Design review of a minibinder against the transcriptional regulatory protein LiaR

Target, LiaR: MSGAGEGAPGMRPVSAAPPGPATMDGMTIRVLIADDQEMIRSAYRMILDSQPDIQVVADAADGTTAVALARELRPDVCLLDIRMPGLDGLQATRELAGPEVRDPLHVVIATTFDLDEYVYRALRNGACGFLLKDGSPALLAEAVRAASQGASLISPSVTVRLLQHMTGGGAHPAPAAAPARPAPNPPHPADPLTDRELDVVRRVARGRTNDEIATDLYVTLSTVKTHLGNVQRKLDARNRVEIAAWAWENGVCAAP

Starting binder: SKRERLERALDAFLADPENAGIREDLYDAYFALAPRIRAGEGTEADRELYRRVDDVLMAVIRSR

This is the structural model for those sequences.
Amino acid sequence: MSGAGEGAPGMRPVSAAPPGPATMDGMTIRVLIADDQEMIRSAYRMILDSQPDIQVVADAADGTTAVALARELRPDVCLLDIRMPGLDGLQATRELAGPEVRDPLHVVIATTFDLDEYVYRALRNGACGFLLKDGSPALLAEAVRAASQGASLISPSVTVRLLQHMTGGGAHPAPAAAPARPAPNPPHPADPLTDRELDVVRRVARGRTNDEIATDLYVTLSTVKTHLGNVQRKLDARNRVEIAAWAWENGVCAAP
Amino acid sequence: SKRERLERALDAFLADPENAGIREDLYDAYFALAPRIRAGEGTEADRELYRRVDDVLMAVIRSR
């Protein structure tokens, strides 16, 4: 930062050095969109830019370009389609938010179809949101807002499909052979989950919303959010989808 | 009016959606009306047109 600035007469403070890498200097959520069709990128931009708190800062026609721009621009949210030429949206998610990424970005996958395989792979690759394109502009905007705050918004139909995939008709099948992250140590992290945190985790794994969990457990919504924050910290889970995956991999959801 | 501008831009878009200039015109007209809709202002005709544009934009997104 150079010393002298310009502006109002009289004394003004010398411009400070920019804040460190993680800056929170605005209320505007910066979004990168990626889809291989220009008309679709234009439609996303129209819907999102019309929101007072959201700005599309870049768009990309393929996953490779999306990853490069996201690394350069550090948007608050990356909204990625799955099917793109070259690097697809699932692999782009892994590059931006996967388990080996040092400073992960928030990724929301948007797609026309919600095959159970894609949902599970998005989860394993670090996505924090999964949205069917059959929703409303309001749902799209809310998914971006939730992701920017580290929360998850998954379409209800996708949540049911995730639960059905994990339970396999009443049994808890092993996940299909996808690139596996290291098996987590089951239920003994250094700071173990409390009984109430486990109650919340089980409901997350069954696709319940925070409001439904609050109702089920006879607590406030604020209390549910506090428990989820603690769970995320204790499990090193970056989003709700990773909590659900941990629950299924560790057999937690099988004991309702 | 901003509604009339948006209506013309939408009609042009529906006739030739692949035209980048027409998409830019639609963006500009849609963005110009958005603050009034958010503020709860405008006529019912304004709000109906805005919802219709939203529906068209979501149909484009789903066309994949």

All structures and changes in binding described here are computational predictions, and none was observed experimentally.

Trial 1. p.Asp54Glu + p.Arg62Glu ranked far lower than the starting design, and the model could not place the variant reliably. In the binder's third helix, Asp54 had rested against target Pro137, while Arg62 had hydrogen-bonded to the backbone of target Lys133, Asp134 and Gly135. Glutamate cannot donate such bonds and would bring a negative charge near Asp134. That was a plausible cause, although the two substitutions were not separated.

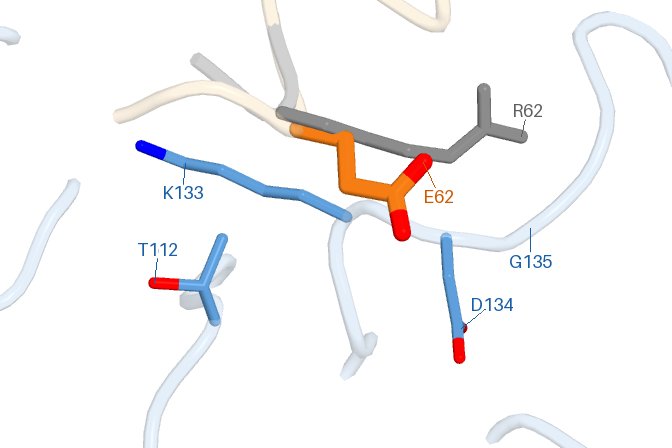
Close-up of p.Arg62Glu with target Thr112, Lys133, Asp134 and Gly135, showing the old side chain in gray, the new one in orange and target residues in blue. Dashes in these pictures mark polar contacts in a single prediction; only those that persist from model to model count as bonds in the text.

Trial 2. p.Arg23Leu + p.Ile61Val also ranked far below the start, with no dependable binding position. Arg23, in the binder's second helix, had formed a salt bridge with target Glu38 and a hydrogen bond with Ser42, neither of which a leucine side chain can make. Binder Ile61 had lain against target Ala43, Tyr44 and Lys133, where the shorter valine would fill less space. Either change could have been responsible.

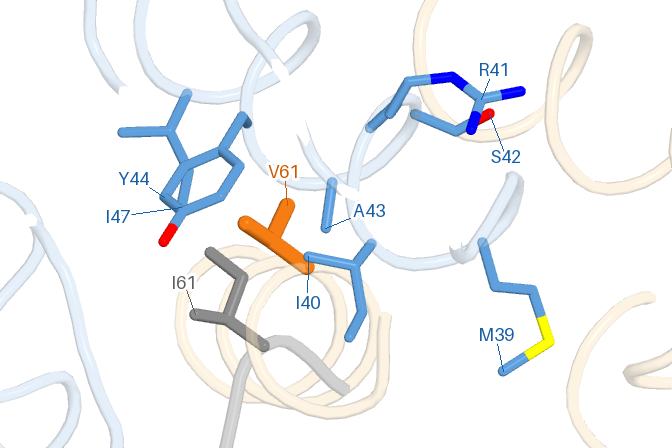
p.Ile61Val overlaid on the earlier design's pose, with target residues including Ile40, Ala43, Tyr44 and Ile47.

Trial 3. p.Arg23Tyr + p.Asp54Met ranked lower than the start, and its placement was uncertain. Tyrosine can hydrogen-bond but lacks the positive charge that had paired binder Arg23 with target Glu38. Methionine might in principle suit the nonpolar ring of target Pro137, but no trustworthy contacts were available to check this.

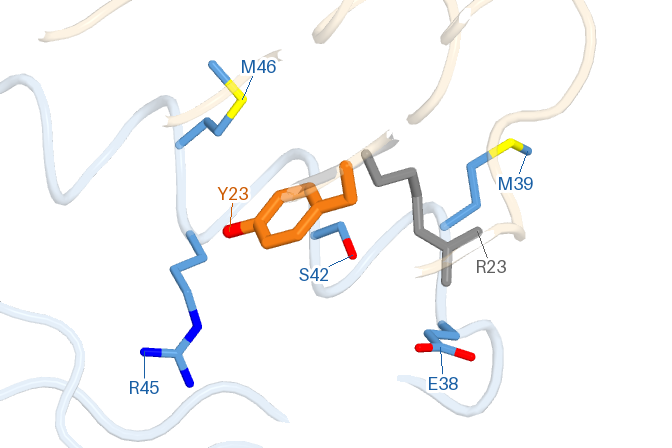
p.Arg23Tyr beside target Glu38, Met39, Ser42, Arg45 and Met46.

Trial 4. p.Pro17Ile + p.Arg62Tyr fell far below the start in rank and yielded no reliable complex. Pro17, in a binder loop, had touched target Met39; isoleucine would keep the position nonpolar but loosen the backbone. Tyrosine's lone hydroxyl seemed a poor replacement for the guanidinium of Arg62 along the target's Lys133 to Gly135 loop, though the proline's loss may have mattered too.

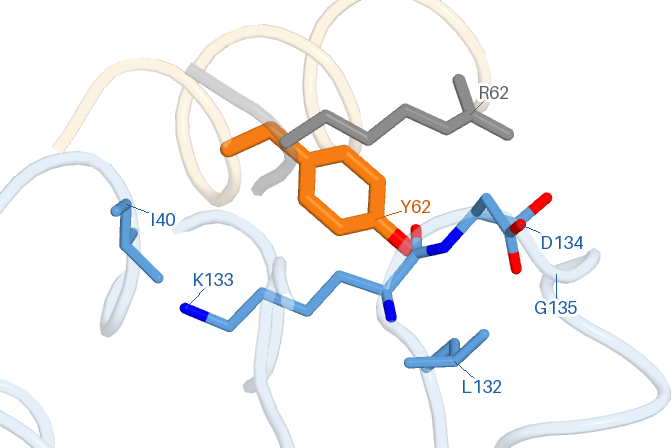
p.Arg62Tyr superimposed on the earlier design's pose, near target Leu132, Lys133, Asp134 and Gly135.

Trial 5. p.Tyr27His ranked about level with the start and was not kept. From the binder's second helix, Tyr27 had touched target Arg45, Met46 and Asp49 and hydrogen-bonded to Asp49. The smaller histidine reached only Met46. Binder Arg23 also lost its bond to target Ser42, while binder Phe31 gained contact with Met46. The even result suggested that the tyrosine's bond to Asp49 was dispensable, or that the new packing offset its loss.

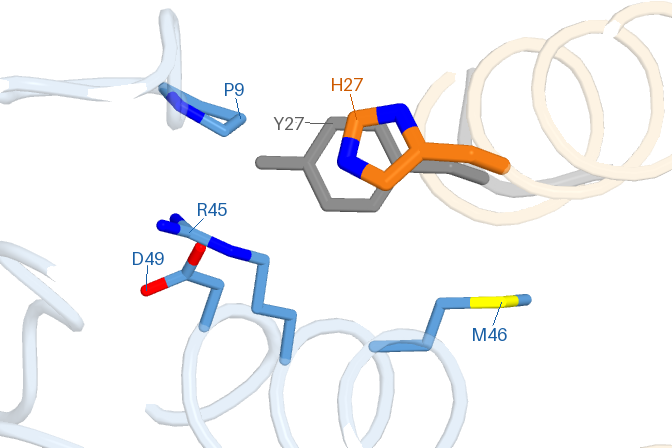
p.Tyr27His with target Arg45, Met46 and Asp49.

Trial 6. p.Val60Met + p.Ile61Val ranked far lower than the start, and the model found no convincing way to dock it. These neighbours in the binder's third helix had together covered target Met39, Ile40, Ala43, Tyr44 and Lys133. Both replacements were hydrophobic, so lengthening one side chain and shortening the other may have spoiled a close fit. As in trial 2, the valine's own share was unknown.

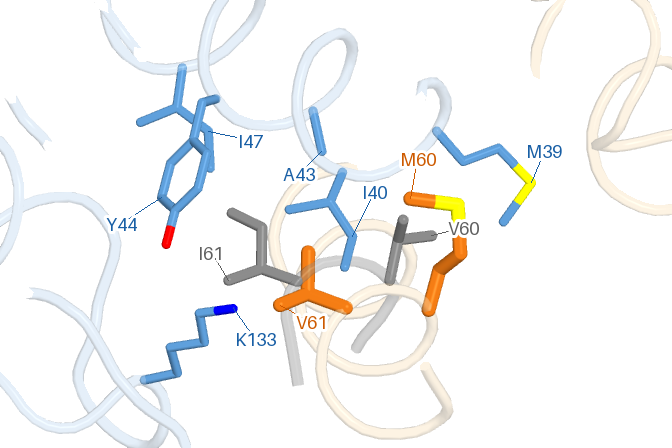
p.Val60Met + p.Ile61Val laid over the earlier design's pose, with target Met39, Ile40, Ala43, Tyr44, Ile47 and Lys133.

Trial 7. p.Leu57Met + p.Arg64Tyr came in lower than the start. Binder Met57 kept the leucine's contacts with target Ala43, Met46 and Ile47. At the binder's C-terminus, Arg64 had formed salt bridges with target Asp35, Asp36 and Asp81 and a hydrogen bond to the Arg83 backbone; tyrosine merely leaned against Gln37, Met39 and Ile40. Binder Arg23 also lost its packing against target Glu38 and its bond to Ser42. The missing polar interactions offered a likely explanation, but neither substitution was isolated.

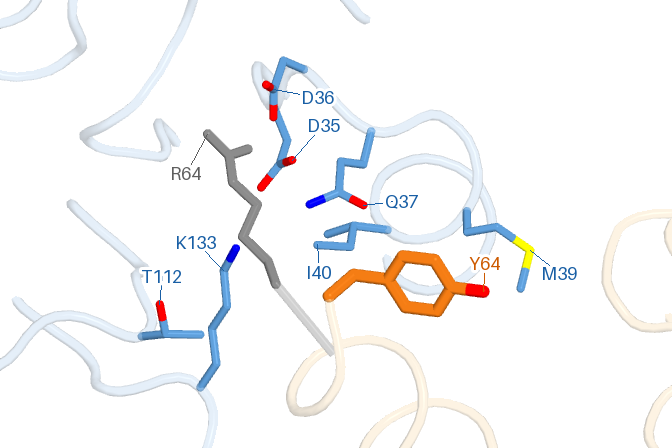
p.Arg64Tyr among target residues including Asp35, Asp36, Gln37, Met39 and Ile40.

Trial 8. p.Arg23Met + p.Arg64Leu ranked far beneath the start, without a credible bound arrangement. Both binder arginines had paired with acidic target residues, Arg23 with Glu38 and Arg64 with the aspartate cluster. Uncharged replacements could supply neither interaction, which probably contributed to the drop.

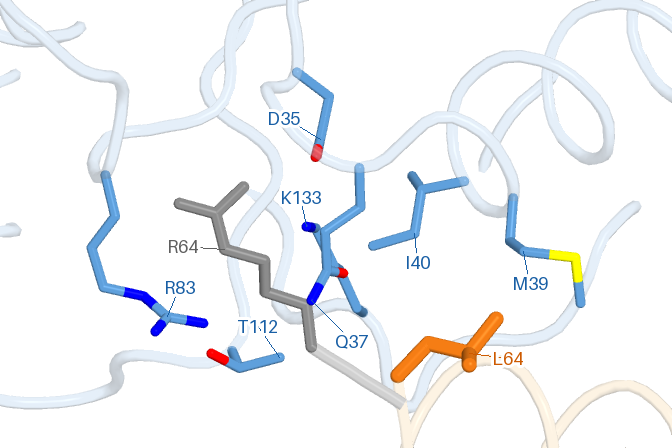
p.Arg64Leu near target residues including Asp35, Gln37, Ile40 and Arg83.

Trial 9. p.Arg38Phe ranked far lower than the start, and its position on the target was unresolved. Arg38, late in the binder's second helix, had hydrogen-bonded to the backbone of target Ser50 and touched Pro52. A phenyl ring can lie against proline but cannot make that bond. In the starting sequence, the bond may have helped to hold this end of the helix in place.

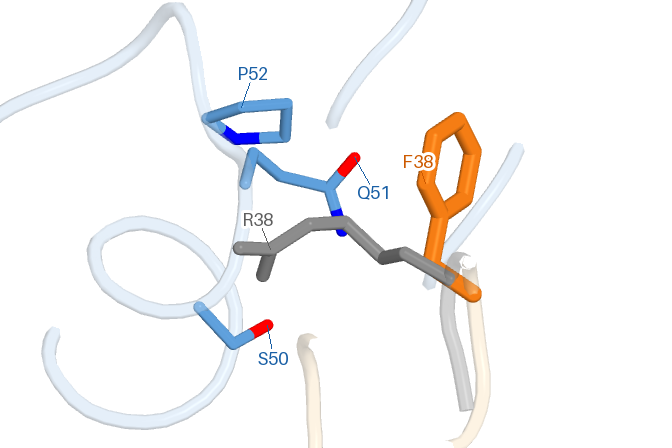
p.Arg38Phe set onto the earlier design's pose, beside target Ser50, Gln51 and Pro52.

Trial 10. p.Pro35Ala ranked far below the start and could not be positioned with confidence. Binder Pro35 had made no persistent contact with the target, so the contacts did not explain the result. Proline often bends a helix, and removing it may have altered the shape of the binder's second helix.

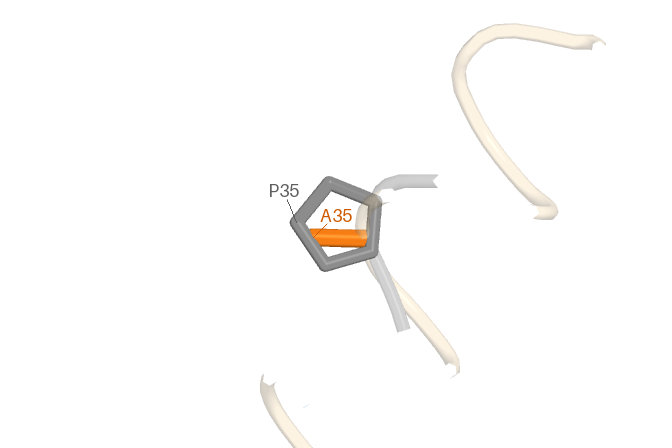
p.Pro35Ala overlaid on the earlier design's pose, with no target residue near enough to be drawn.

Trial 11. p.Tyr27His + p.Arg38Phe ranked far higher than the start and became the best design so far, with both substitutions carried forward. Binder His27 now reproduced the tyrosine's contacts with target Arg45, Met46 and Asp49, including the hydrogen bond. Phe38 gave up the backbone bond and lay against target Gln51 and Pro52. Binder Tyr50 gained a hydrogen bond to target Ser50, while binder Glu18 lost touch with Met39. Neither substitution had helped alone (trials 5 and 9), so the gain belonged to the pair. Perhaps the smaller residue at 27 let the helix settle where the phenyl ring could fit.

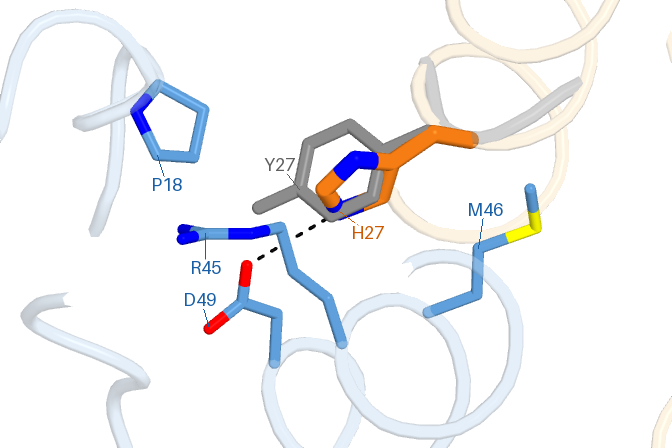
p.Tyr27His, with the old binder placed on the new pose, beside target Arg45, Met46 and Asp49.

Trial 12. p.Ile61Met ranked far lower than the trial 11 design. Methionine still touched target Ala43 and Tyr44 but no longer met Lys133, and binder His27 lost its packing against target Asp49. This lone substitution showed that a hydrophobic side chain was not enough at position 61. Isoleucine's compact, branched shape probably fitted the site better than a flexible chain.

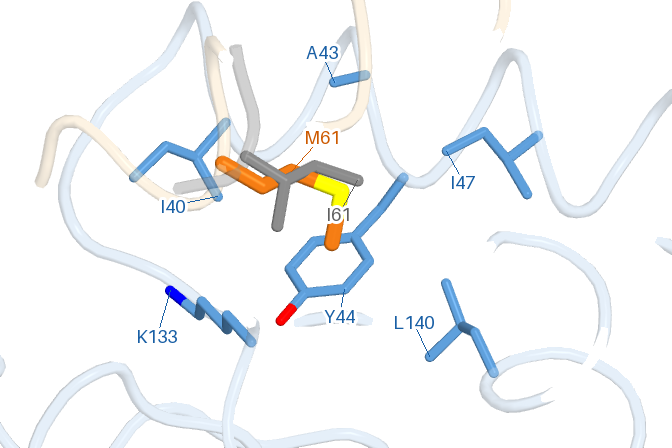
p.Ile61Met with target residues including Ile40, Ala43, Tyr44, Ile47 and Lys133.

Trial 13. p.Phe31Val ranked higher than the trial 11 design and was kept, giving a new best design so far. In the binder's second helix, Phe31 had been touching target Pro21 and Asp49; valine contacted Asp49 and Ser50 instead. Binder Arg62 also gained a hydrogen bond to the backbone of target Lys133. A smaller side chain may have let the binder sit more snugly against the end of this target helix.

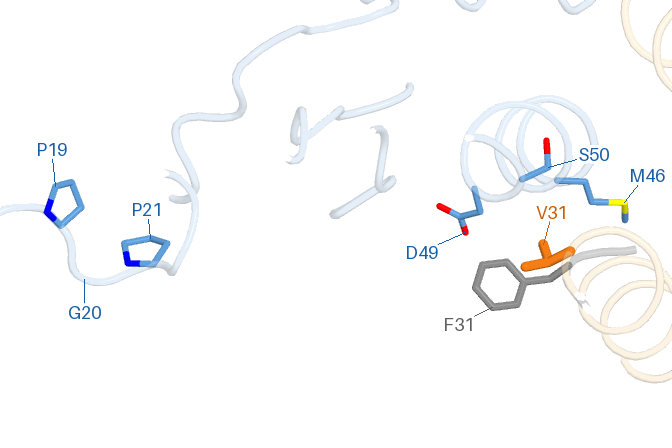
p.Phe31Val near target residues including Pro21, Met46, Asp49 and Ser50.

Trial 14. p.Val31Trp dropped far below the trial 13 design in rank. Tryptophan kept contact with target Asp49 and added a hydrogen bond to its backbone, but lost Ser50. With valine ranking above both aromatic residues, binder position 31 appeared to have little room for bulk, and the added bond did not compensate.

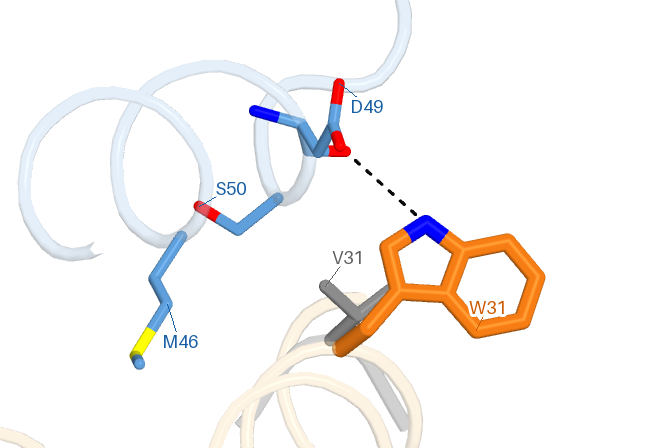
p.Val31Trp beside target Met46, Asp49 and Ser50.

Trial 15. p.Ala34Asn + p.Arg64Glu ranked far lower than the trial 13 design. Binder Asn34 kept the alanine's contact with target Ser50 and added a bond to its backbone, but binder Val31 lost Ser50, Phe38 lost Gln51 and Arg62 lost its packing against Lys133. Binder Arg64 had by now only grazed target Gln37, Ile40 and Arg83, and glutamate touched Thr112 instead. Crowding at 34, a negative charge near the target's aspartates, or both could have caused the decline.

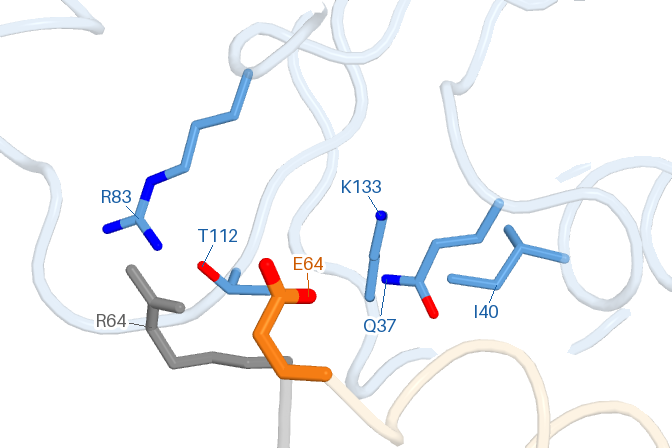
p.Arg64Glu with target Gln37, Ile40, Arg83, Thr112 and Lys133.

Trial 16. p.Leu26Trp + p.Ile61Leu ranked far beneath the trial 13 design. Binder Trp26 touched target Met46 as leucine had, and Leu61 kept target Ala43, Tyr44 and Lys133 while adding Ile40. Binder Phe13 gained contact with target Met39, but binder Arg23 lost both its salt bridge to Glu38 and its bond to Ser42. The bulky indole may have displaced the nearby arginine, although a poorer fit at 61 could not be excluded.

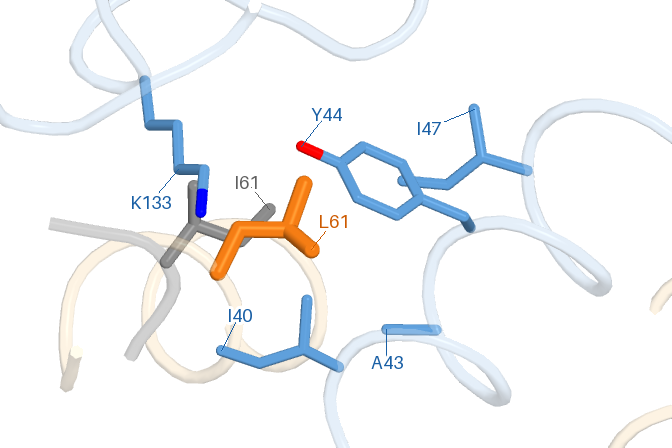
p.Ile61Leu among target Ile40, Ala43, Tyr44, Ile47 and Lys133.

The best design overall came from trial 13 and carried p.Tyr27His + p.Phe31Val + p.Arg38Phe. It ranked far higher than the start, and its interface was predicted with confidence.

Final binder: SKRERLERALDAFLADPENAGIREDLHDAYVALAPRIFAGEGTEADRELYRRVDDVLMAVIRSR

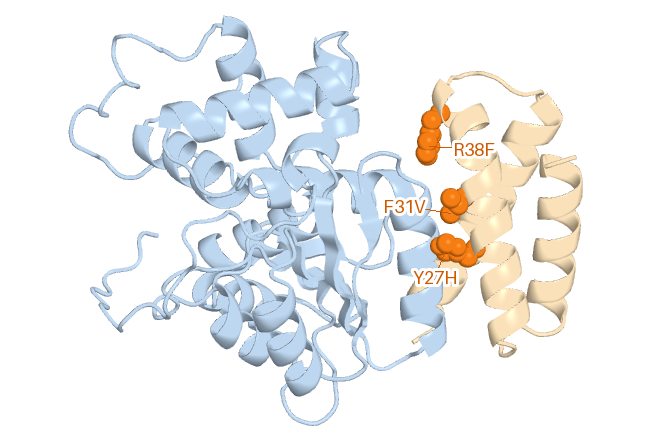
The whole final complex, with the target in pale blue, the binder in pale orange and the side chains that differ from the start as orange spheres.

The predictions favored a closely fitted hydrophobic centre, with binder Leu26, Tyr30, Leu57, Val60 and Ile61 covering target Met39, Ile40, Ala43, Tyr44, Met46 and Ile47, and Met58 beside Pro137. Position 61 did best with isoleucine, as every variant that changed it ranked far lower.

Around that centre, they favored arginine at binder position 23 for target Glu38 and Ser42, and at 62 for the Lys133 to Gly135 backbone, although both were only ever replaced alongside other residues. Variants lacking Arg64 also ranked lower, but its early salt bridges were absent from the final interface, leaving its role uncertain.

Along target Asp49 to Pro52, the preferred binder residues were a hydrogen-bonding histidine at 27 together with an aromatic ring at 38, a small valine at 31 and, less certainly, alanine at 34. The predictions argued against bulk at 31, Phe38 without His27, acidic or uncharged replacements for the arginines at 23, 62 and 64, and removing Pro35, which mattered in the starting design despite having no steady contact with LiaR.